The target was an EcoEI R protein C-terminal domain-containing protein from Eubacteriales, possibly just one domain of it, and the binder was an antibody Fv. Residues are numbered sequentially along each chain. All structures and effects came from computational modelling of the interface, with no experimental measurement.

Target sequence: MLYKYSDLAQQVLQTLLERYMNDGIRDIADTKILEQKEFQHFGSPMKIAKLFGSRAAYLQAVKELQDELYSA

Starting design: VH: EVQLVESGGGLVQPGGSLRLSCAASGFTISDYKMHWVRQAPGKGLEWVARIEPSDGETRYADSVKGRFTISADTSKNTAYLQMNSLRAEDTAVYYCAKQDSDPKIIGMDVWGQGTLVTVSS VL: DIQMTQSPSSLSASVGDRVTITCRASQDSRLFSYYLSAWYQQKPGKAPKLLIYWLDKLQSGVPSRFSGSGSGTDFTLTISSLQPEDFATYYCQQFRKNSSTFGQGTKVEIK

This is the structural model for those sequences.
């Protein structure tokens, strides 16, 4: 359930969704996406991962987002 | 040209079986989600099943679980619907459809012409 | 499963009229603030044609008189100026909660 994450973490996931919807980025799990300008106000990729607790927790959250996009 | 062509429909008795095929051309099915959607005469659309051919993951409507099996053969670029234990309420035109995996498109953007399945005594 | 209820089930309108068709989901189907939804047009004897996806994005080749919107659990298809070729049945669809469901359909007849 994506709504278990903090408000700021949810904003990161929503920004990933917007990149997927609008810009055709198919691999939203690639952490290089976090270096793009749309993510700069959240901080570095490391700081972003800490919003979820760890890099592994971040990747699990992205997998949950991907599952929501591909569940139908 | 992107096309889907269904085949295998026909008349079958209740309790019988039928296998539908959906041959794809102009794209590679392993890059997409493939769906079956049916429409009973004079009625609306009802989603039946889908498959992700890349990993074989499937989903089914509750009305067909345990009786229908969706599958794909990526070497033949074809999706299938195996229908067992058929009932009168399964009578419908069966469409196959491609769900575009392009991030900008989430709907079923290419549909076949449909194949009619009639289940009656 | 999320139930999708379309209204009206049918309508008659004149060429040039503004037409609105609504789908209501039985529960909130949004992902964050976004709707995983589509609209289709189907003419008799033909397969459905995708019109709208992601609530409000037009499929390639679809006239700009078609638009989509949403509020809460409601999704709306609007035809701003009905044309004779828009005589068809329209279906909404959603893609959340491990299933895909269609509305029952809305038949649009030209007066």
């Amino acid at each position: 359930m994506l709504y278990k994450y903090s408000d700021l973490a949810q904003q990161v996931l929503q920004t990933l969704l917007e990149r997927y919807m609008n810009d055709g980025i198919r691999d939203i799990a690639d952490t290089k996406i976090l270096e793009q300008k749309e993510f700069q106000h959240f901080g570095s990729p490391m700081k972003i991962a800490k919003l979820f607790g760890s890099r592994a927790a971040y990747l699990q959250a992205v997998k949950e987002l991907q599952d929501e996009l591909y569940s139908a | 040209e992107v096309q889907l062509v269904e085949s295998g429909g026909g008349l079958v008795q209740p309790g019988g079986s039928l296998r539908l095929s959906c041959a794809a051309s102009g794209f590679t099915i392993s890059d997409y989600k493939m769906h079956w959607v049916r429409q009973a005469p004079g009625k609306g659309l009802e989603w039946v099943a889908r498959i992700e051919p890349s990993d074989g993951e499937t989903r089914y409507a509750d009305s067909v679980k345990g009786r229908f099996t969706i599958s794909a053969d990526t070497s033949k670029n074809t999706a299938y619907l195996q229908m067992n234990s058929l009932r009168a309420e399964d009578t419908a035109v069966y469409y196959c459809a491609k769900q575009d995996s392009d991030p900008k498109i989430i709907g079923m953007d290419v549909w076949g012409q449909g194949t009619l399945v009639t289940v009656s005594s | 499963d999320i139930q999708m209820t379309q209204s009206p089930s049918s309508l008659s309108a004149s060429v040039g009229d503004r037409v609105t068709i609504t789908c209501r989901a039985s529960q909130d189907s949004r992902l964050f603030s976004y709707y995983l939804s589509a609209w289709y047009q189907q003419k008799p004897g033909k397969a459905p044609k995708l019109l709208i996806y992601w609530l409000d994005k037009l499929q390639s080749g679809v006239p700009s008189r078609f638009s989509g919107s949403g509020s809460g659990t409601d999704f709306t298809l609007t035809i701003s100026s009905l044309q004779p070729e828009d005589f068809a049945t329209y279906y909404c669809q959603q893609f959340r909660k491990n299933s895909s469901t269609f509305g029952q359909g809305t038949k649009v007849e030209i007066k």

In the starting model, VL covered the target's helices. VL F32 nestled among target L2, Y3, Q10, L13 and Q14, while VL L31, Y34 and W54 lay across a patch formed by target L17, M21 and L69. VH K33 and R50 hydrogen-bonded to the backbone at the target's C-terminal tail, and VH P103 and K104 rested against target Y20 and N22 to G24. Salt bridges joined VH D102 to target R26 and VL R96 to target E68. This design was the first parent, the running best against which variants were judged.

## Round 1

VH K33W with VL F32I was predicted to be severely damaging, leaving no reliable binding pose. In the parent, VH K33 had hydrogen-bonded to the backbone of target Y70, and VL F32 had filled the hollow around target L13. Tryptophan lacks lysine's flexible reach, and isoleucine cannot supply a flat ring, so either could have been responsible.

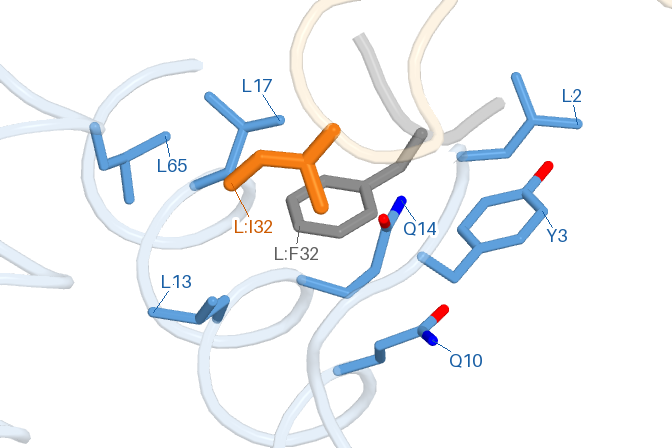
VL F32I near target Y3, Q10, L13 and Q14, with the old side chain gray, the new one orange and target residues blue. The close-ups each come from a single predicted structure, whose polar contacts are dashed; the text goes by what most predictions agree on, which may be fewer bonds.

## Round 2

Combining VH R50L, VL Y34F and VL S99H was predicted to be highly damaging. The complex could not be modelled with confidence. Leucine cannot replace the VH R50 hydrogen bonds to the backbone of target Y70 and A72, and phenylalanine lacks the hydroxyl that VL Y34 offered target E18. VL S99 had only grazed the tail.

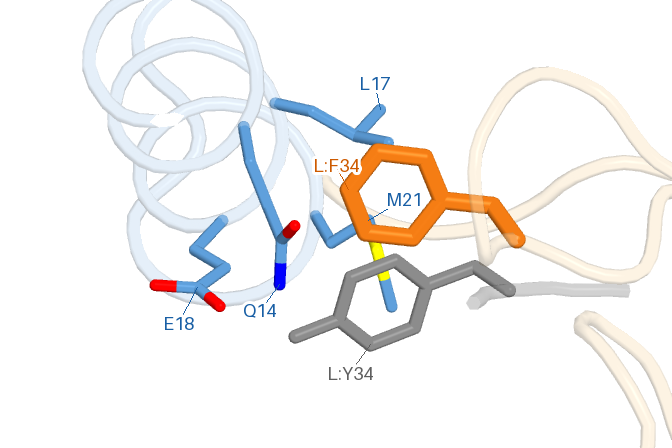
VL Y34F, laid onto the parent's pose, beside target L17, E18 and M21.

## Round 3

VH S101I and VL K57R together were predicted to be advantageous. VL R57 kept the lysine's hydrogen bond to target N22, and also packed against target M21 and bonded to its backbone. Arginine's broad guanidinium group plausibly suits the exposed carbonyls at this helix end. VH I101 gained a hydrogen bond to target Y70 through its own backbone, and VH R59 reached the backbone of target S71, though VL R30 lost its bond to target Y3. The pair went forward as the new parent.

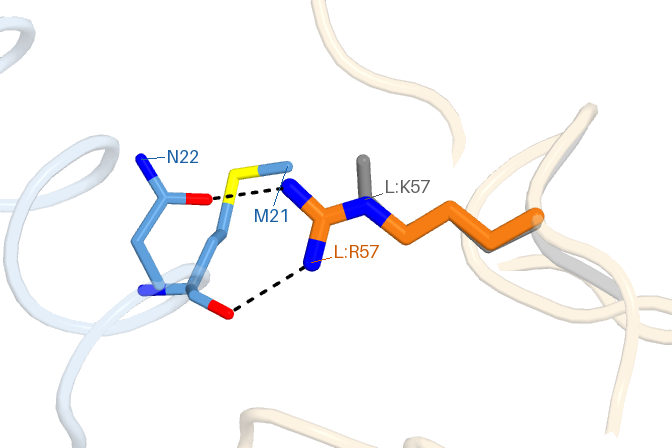
VL K57R beside target M21 and N22.

## Round 4

The prediction for VH K33F plus VL R57N was strongly damaging. VH F33 still packed on target Y70 but could not make the lysine's hydrogen bond to the target A72 backbone. The shorter VL N57 lost steady contact with target M21 and N22. New packing around target A72 apparently did not compensate, and the parent stayed.

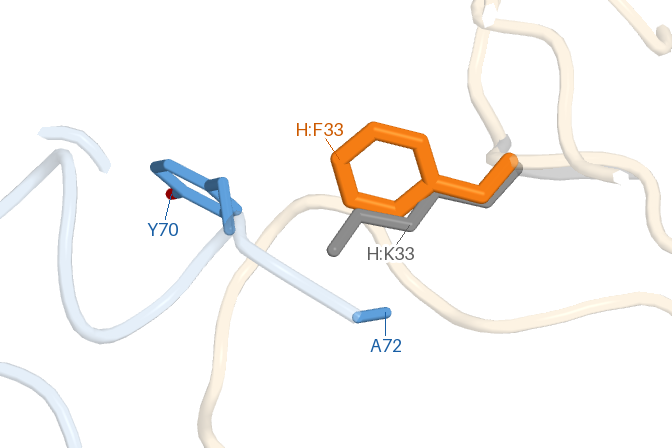
VH K33F next to target Y70 and A72.

## Round 5

VH R59S and D102Y with VL F32Y and K97L were predicted to be very damaging, and no dependable pose emerged. VH R59 and the VL K97 backbone had hydrogen-bonded to target S71, while VH D102 had rested on target G24. Serine may have been too short at VH 59, and a hydroxyl may have crowded the largely nonpolar site around VL F32.

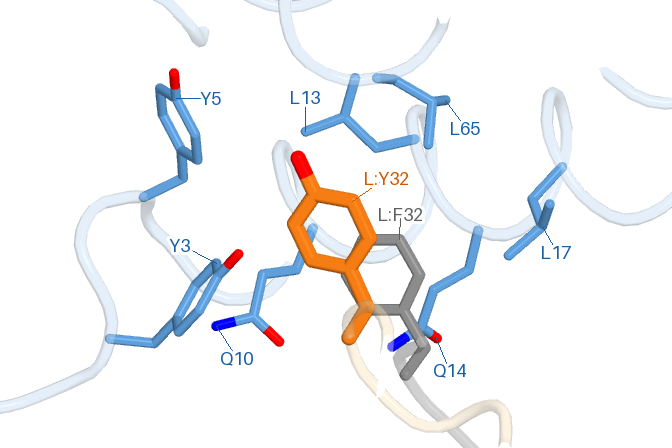
VL F32Y among target Y3, Q10, L13, Q14 and L17.

## Round 6

The VL mutations S29I, Y34R and N98Q were predicted to be advantageous. VL R34 turned the tyrosine's hydrogen bond with target E18 into a salt bridge and still packed on target L17 and M21, though no longer on Q14. Arginine probably fitted because it combines a nonpolar stem with a charged tip. VL I29 and Q98 made no steady contact, and their share of the gain was unresolved. Elsewhere, the VL S33 backbone bonded to target Q14, and hydrogen bonds to the tail rearranged. All three mutations entered the parent.

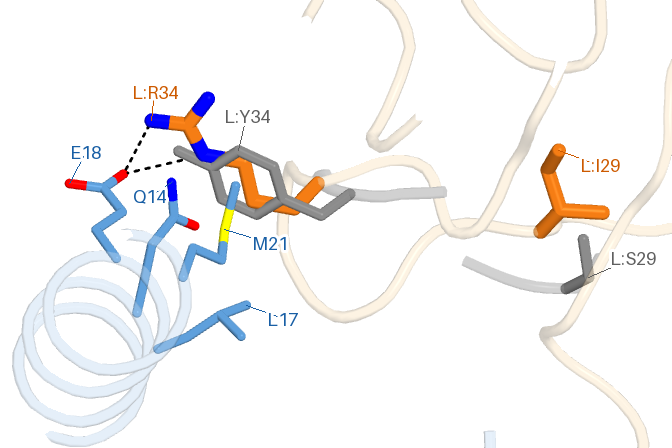
VL Y34R and S29I, shown with target Q14, L17, E18 and M21.

## Round 7

Introducing VL F32Q, S33D, R34G and L36E was predicted to be severely damaging. The Fv had no credible placement. The set removed the ring near target L13 and the salt bridge to target E18, and replaced a serine that had bonded to target Q14. The added acids, especially VL D33, may also have repelled target E18.

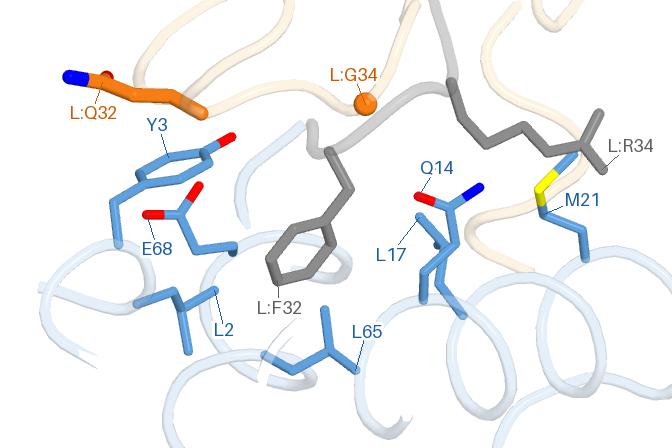
VL F32Q and R34G, overlaid on the parent's pose, with target Y3, Q14, L17 and M21.

## Round 8

VH R50K, VH D102G and VL L31W were likewise predicted to be highly damaging, with the pose left uncertain. VH R50 had bridged the backbones of target S71 and A72, which lysine's single amine might struggle to do. Tryptophan may have overfilled the space VL L31 occupied between target L17 and L69, and glycine could have loosened CDR-H3 near target G24.

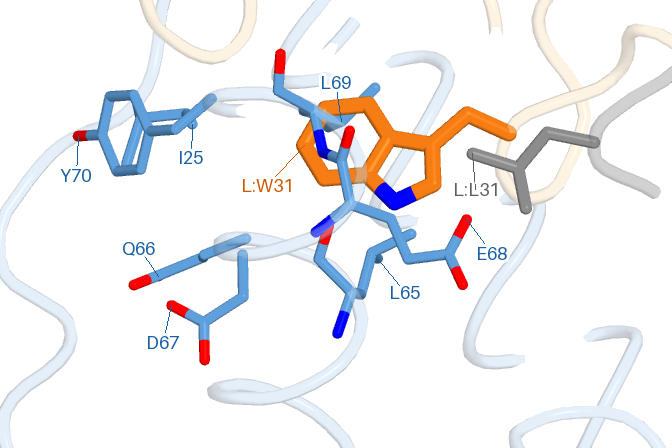
VL L31W, superposed on the parent's pose, near target L65, E68 and L69.

## Round 9

For VH K104R, VH I106V and VL R30L, the predicted effect was strongly damaging. No trustworthy complex resulted. VH K104 had lain along target N22, D23 and G24, VH I106 had brushed target A72, and VL R30 had bonded to target Y3 through its backbone. The VH changes were conservative and leucine retains that backbone, so the contacts offered little explanation.

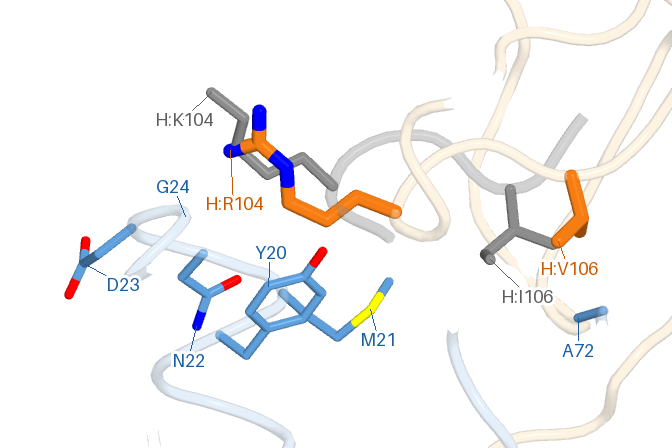
VH K104R and I106V with target N22, D23, G24 and A72.

## Round 10

VL L31F, F32L and S33I were predicted to be very damaging as a group. VL F31 met target L13 instead of L17 and L69, while VL L32 gave up the phenylalanine's broad contacts and touched only target L17. VL I33 lost the hydrogen bonds to target Q14, and VH P103 left target I25 and L69. The loop remained hydrophobic, which suggested that side-chain shape and order mattered here.

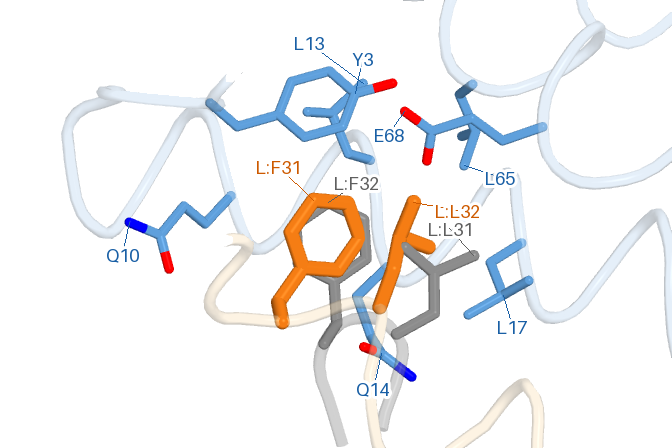
VL F32L and L31F with target Y3, L13, Q14 and L17.

## Round 11

VH I106L paired with VL D56S was predicted to be damaging, and the parent was retained. The faint contact between VH I106 and target A72 disappeared, and VL position 56 had no steady target partner before or after. These contacts did not explain the decline.

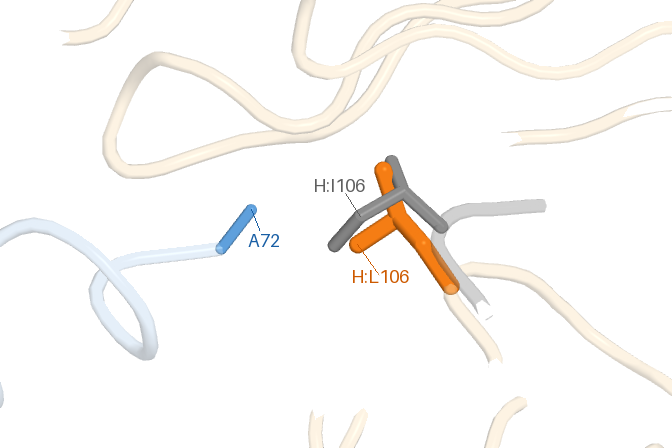
VH I106L near target A72.

## Round 12

A variant carrying VH K33R, VL R30G and VL R57K was predicted to be severely damaging. Its binding mode was unresolved. VH K33 had bonded to the backbone of target Y70 and A72, where arginine might fit differently despite its matching charge. Restoring lysine at VL 57 risked the contacts with target M21, and glycine may have unsettled the VL 30 backbone that held target Y3.

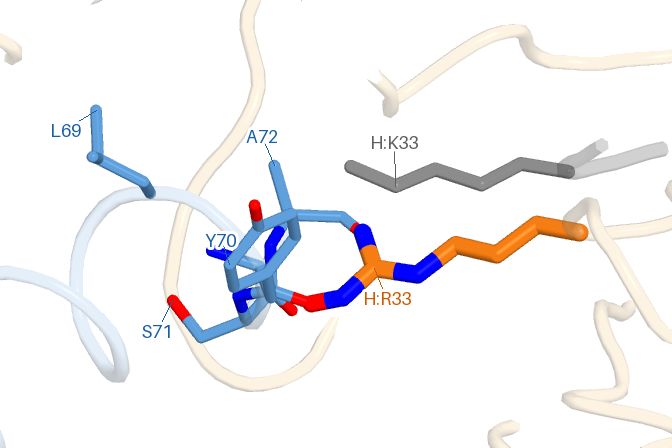
VH K33R beside target Y70, S71 and A72.

## Round 13

VH R59W and I101K, together with VL R57Y and F95Y, were predicted to be strongly damaging and gave no convincing pose. Rigid rings replaced the arginines that had reached the backbones of target S71 and M21, probably disrupting those hydrogen bonds. Polar groups also arrived where VH I101 had packed on target Y70 and VL F95 on target A72.

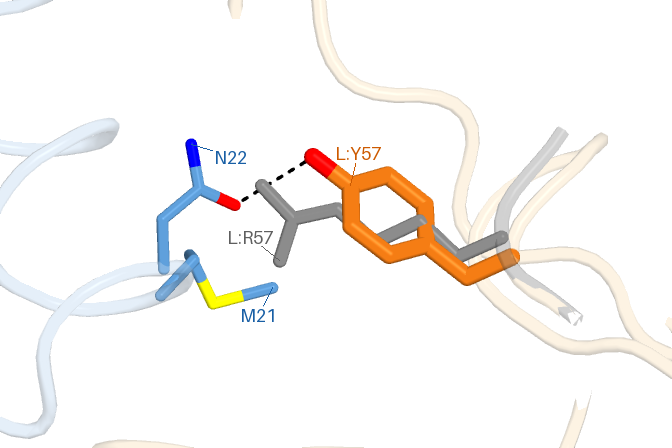
VL R57Y next to target M21 and N22.

## Round 14

Modelling predicted VH D102L, VH K104M and VL R30N to be highly damaging, without settling on a pose. Both VH residues had lain against the target's polar turn around G24. Methionine removed a positive charge near target D23, which may have mattered, although round 9 had kept that charge and also fared badly. Any effect on the VL 30 backbone bond to target Y3 was unclear.

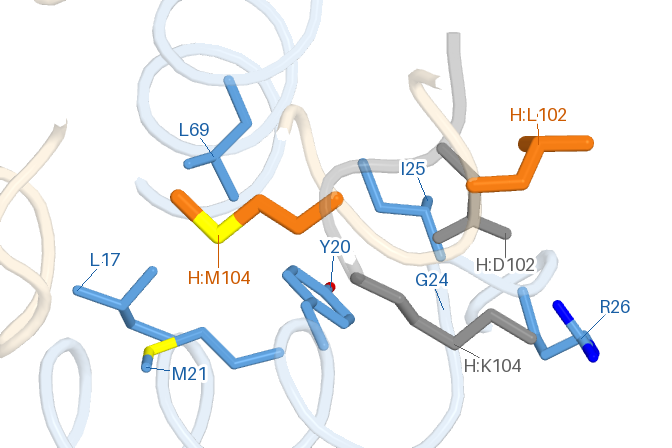
VH K104M and D102L, placed on the parent's pose, near target Y20, G24 and R26.

## Round 15

The combination of VH R50Y, VH P103L, VL R30N and VL F32Y was predicted to be very damaging. Again the pose was unreliable. It gave up the arginine bonded to the target's tail and the proline packed on target I25 and L69, and altered both VL residues that held target Y3. No single cause could be separated.

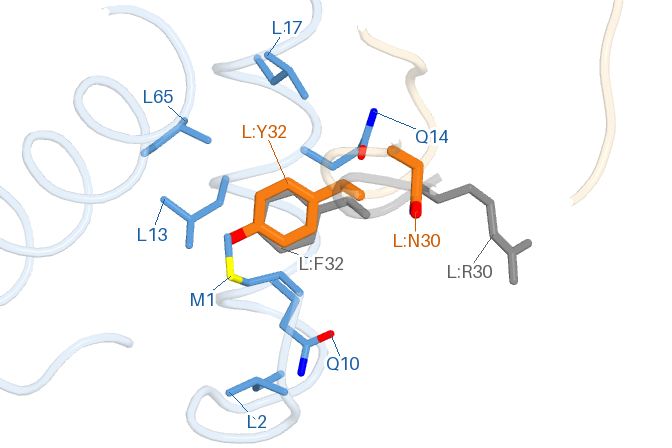
VL F32Y and R30N with target L2, Q10, L13 and Q14.

## Round 16

VH R59Y and P103S with VL R57G and R96F were predicted to be severely damaging, yielding no credible complex. The lost arginines had bonded to target S71, to M21 and N22, and to E68, respectively. Phenylalanine cannot form the salt bridge with target E68, and serine offers less nonpolar surface than proline to target I25 and L69.

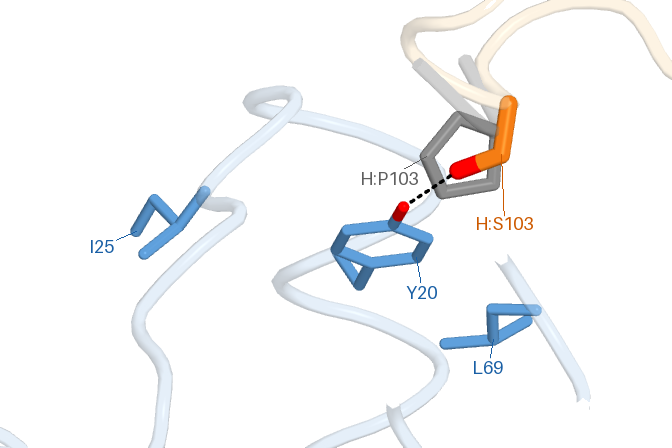
VH P103S near target Y20, I25 and L69.

## Round 17

Strongly damaging was also the prediction for VH R59V, VH P103A, VL R57Q and VL F95I. No pose could be trusted. Valine cannot hydrogen-bond to target S71, glutamine has less reach toward target M21, and isoleucine removed the ring against target A72. Alanine, like leucine and serine before it, may have deprived CDR-H3 of proline's rigidity.

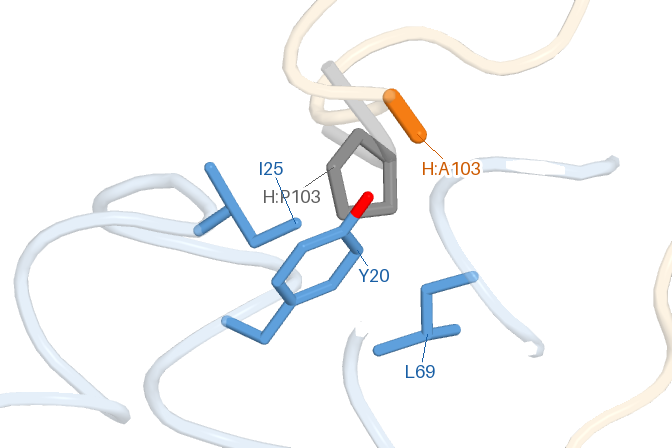
VH P103A beside target Y20, I25 and L69.

## Round 18

VH E52K, D102S and I106L with VL S33H were predicted to be advantageous. VL H33 hydrogen-bonded to both target Q14 and E18, whereas serine had reached only Q14, so the longer polar side chain plausibly helped. VH K52 and L106 made no steady contact, and VH S102 only skimmed target G24. Hydrogen bonds to the tail shifted again, and VL L31 gained packing on target E68. All four mutations were carried forward, including VH I106L, which had been part of the damaging pair in round 11.

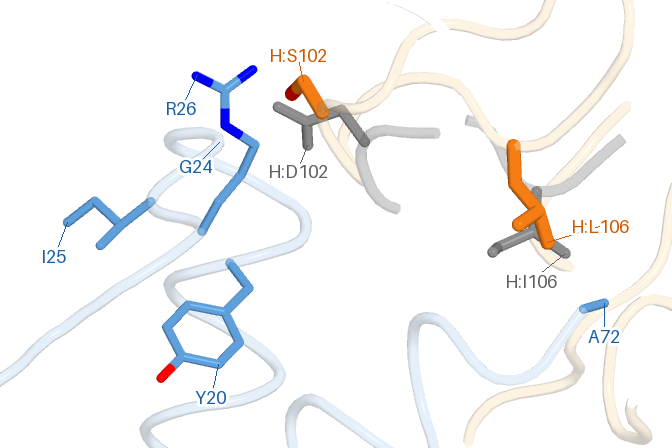
VH D102S and I106L with target Y20, G24, R26 and A72.

## The resulting design

The round 18 variant was the best overall, predicted to be far better than the start and modelled with a confident interface. It carried VH E52K, S101I, D102S and I106L, and VL S29I, S33H, Y34R, K57R and N98Q.

Final design: VH: EVQLVESGGGLVQPGGSLRLSCAASGFTISDYKMHWVRQAPGKGLEWVARIKPSDGETRYADSVKGRFTISADTSKNTAYLQMNSLRAEDTAVYYCAKQDISPKILGMDVWGQGTLVTVSS VL: DIQMTQSPSSLSASVGDRVTITCRASQDIRLFHRYLSAWYQQKPGKAPKLLIYWLDRLQSGVPSRFSGSGSGTDFTLTISSLQPEDFATYYCQQFRKQSSTFGQGTKVEIK

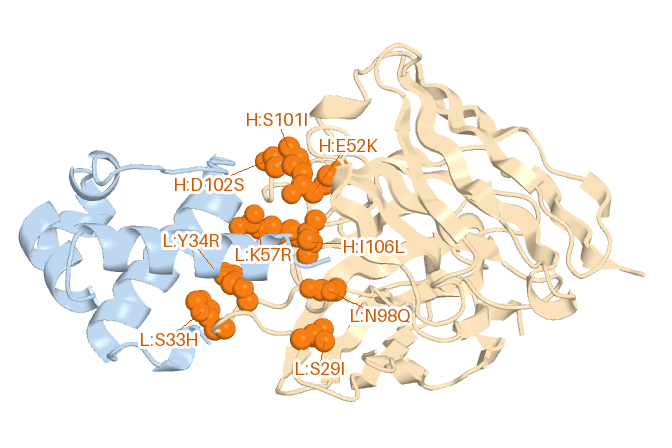
The whole final complex, with the target pale blue, the binder pale orange and side chains that differ from the start as orange spheres.

## What the target wants

Because mutations always came in groups, each positional preference remained an inference. The predictions favored a nonpolar core: phenylalanine at VL 32 among target L2, Y3 and L13, leucine at VL 31 against target L17 and L69, tryptophan at VL 54 on target M21 and L69, and proline at VH 103 by target Y20 and L69.

Around that core, they favored hydrogen-bond donors, mostly long and basic. VL H33 and R34 served target E18, VL R57 held target M21 and N22, and VL R96 paired with target E68. VH K104 lay along target N22 to G24, while VH K33, R50 and R59 gripped the backbone of target Y70 to A72, with VL F95 packed alongside.

The predictions argued against reshaping VL L31, VL F32 or VH P103, placing acids near target E18, and replacing the basic contact residues with rings or short side chains. Even swaps between lysine and arginine could not be assumed safe.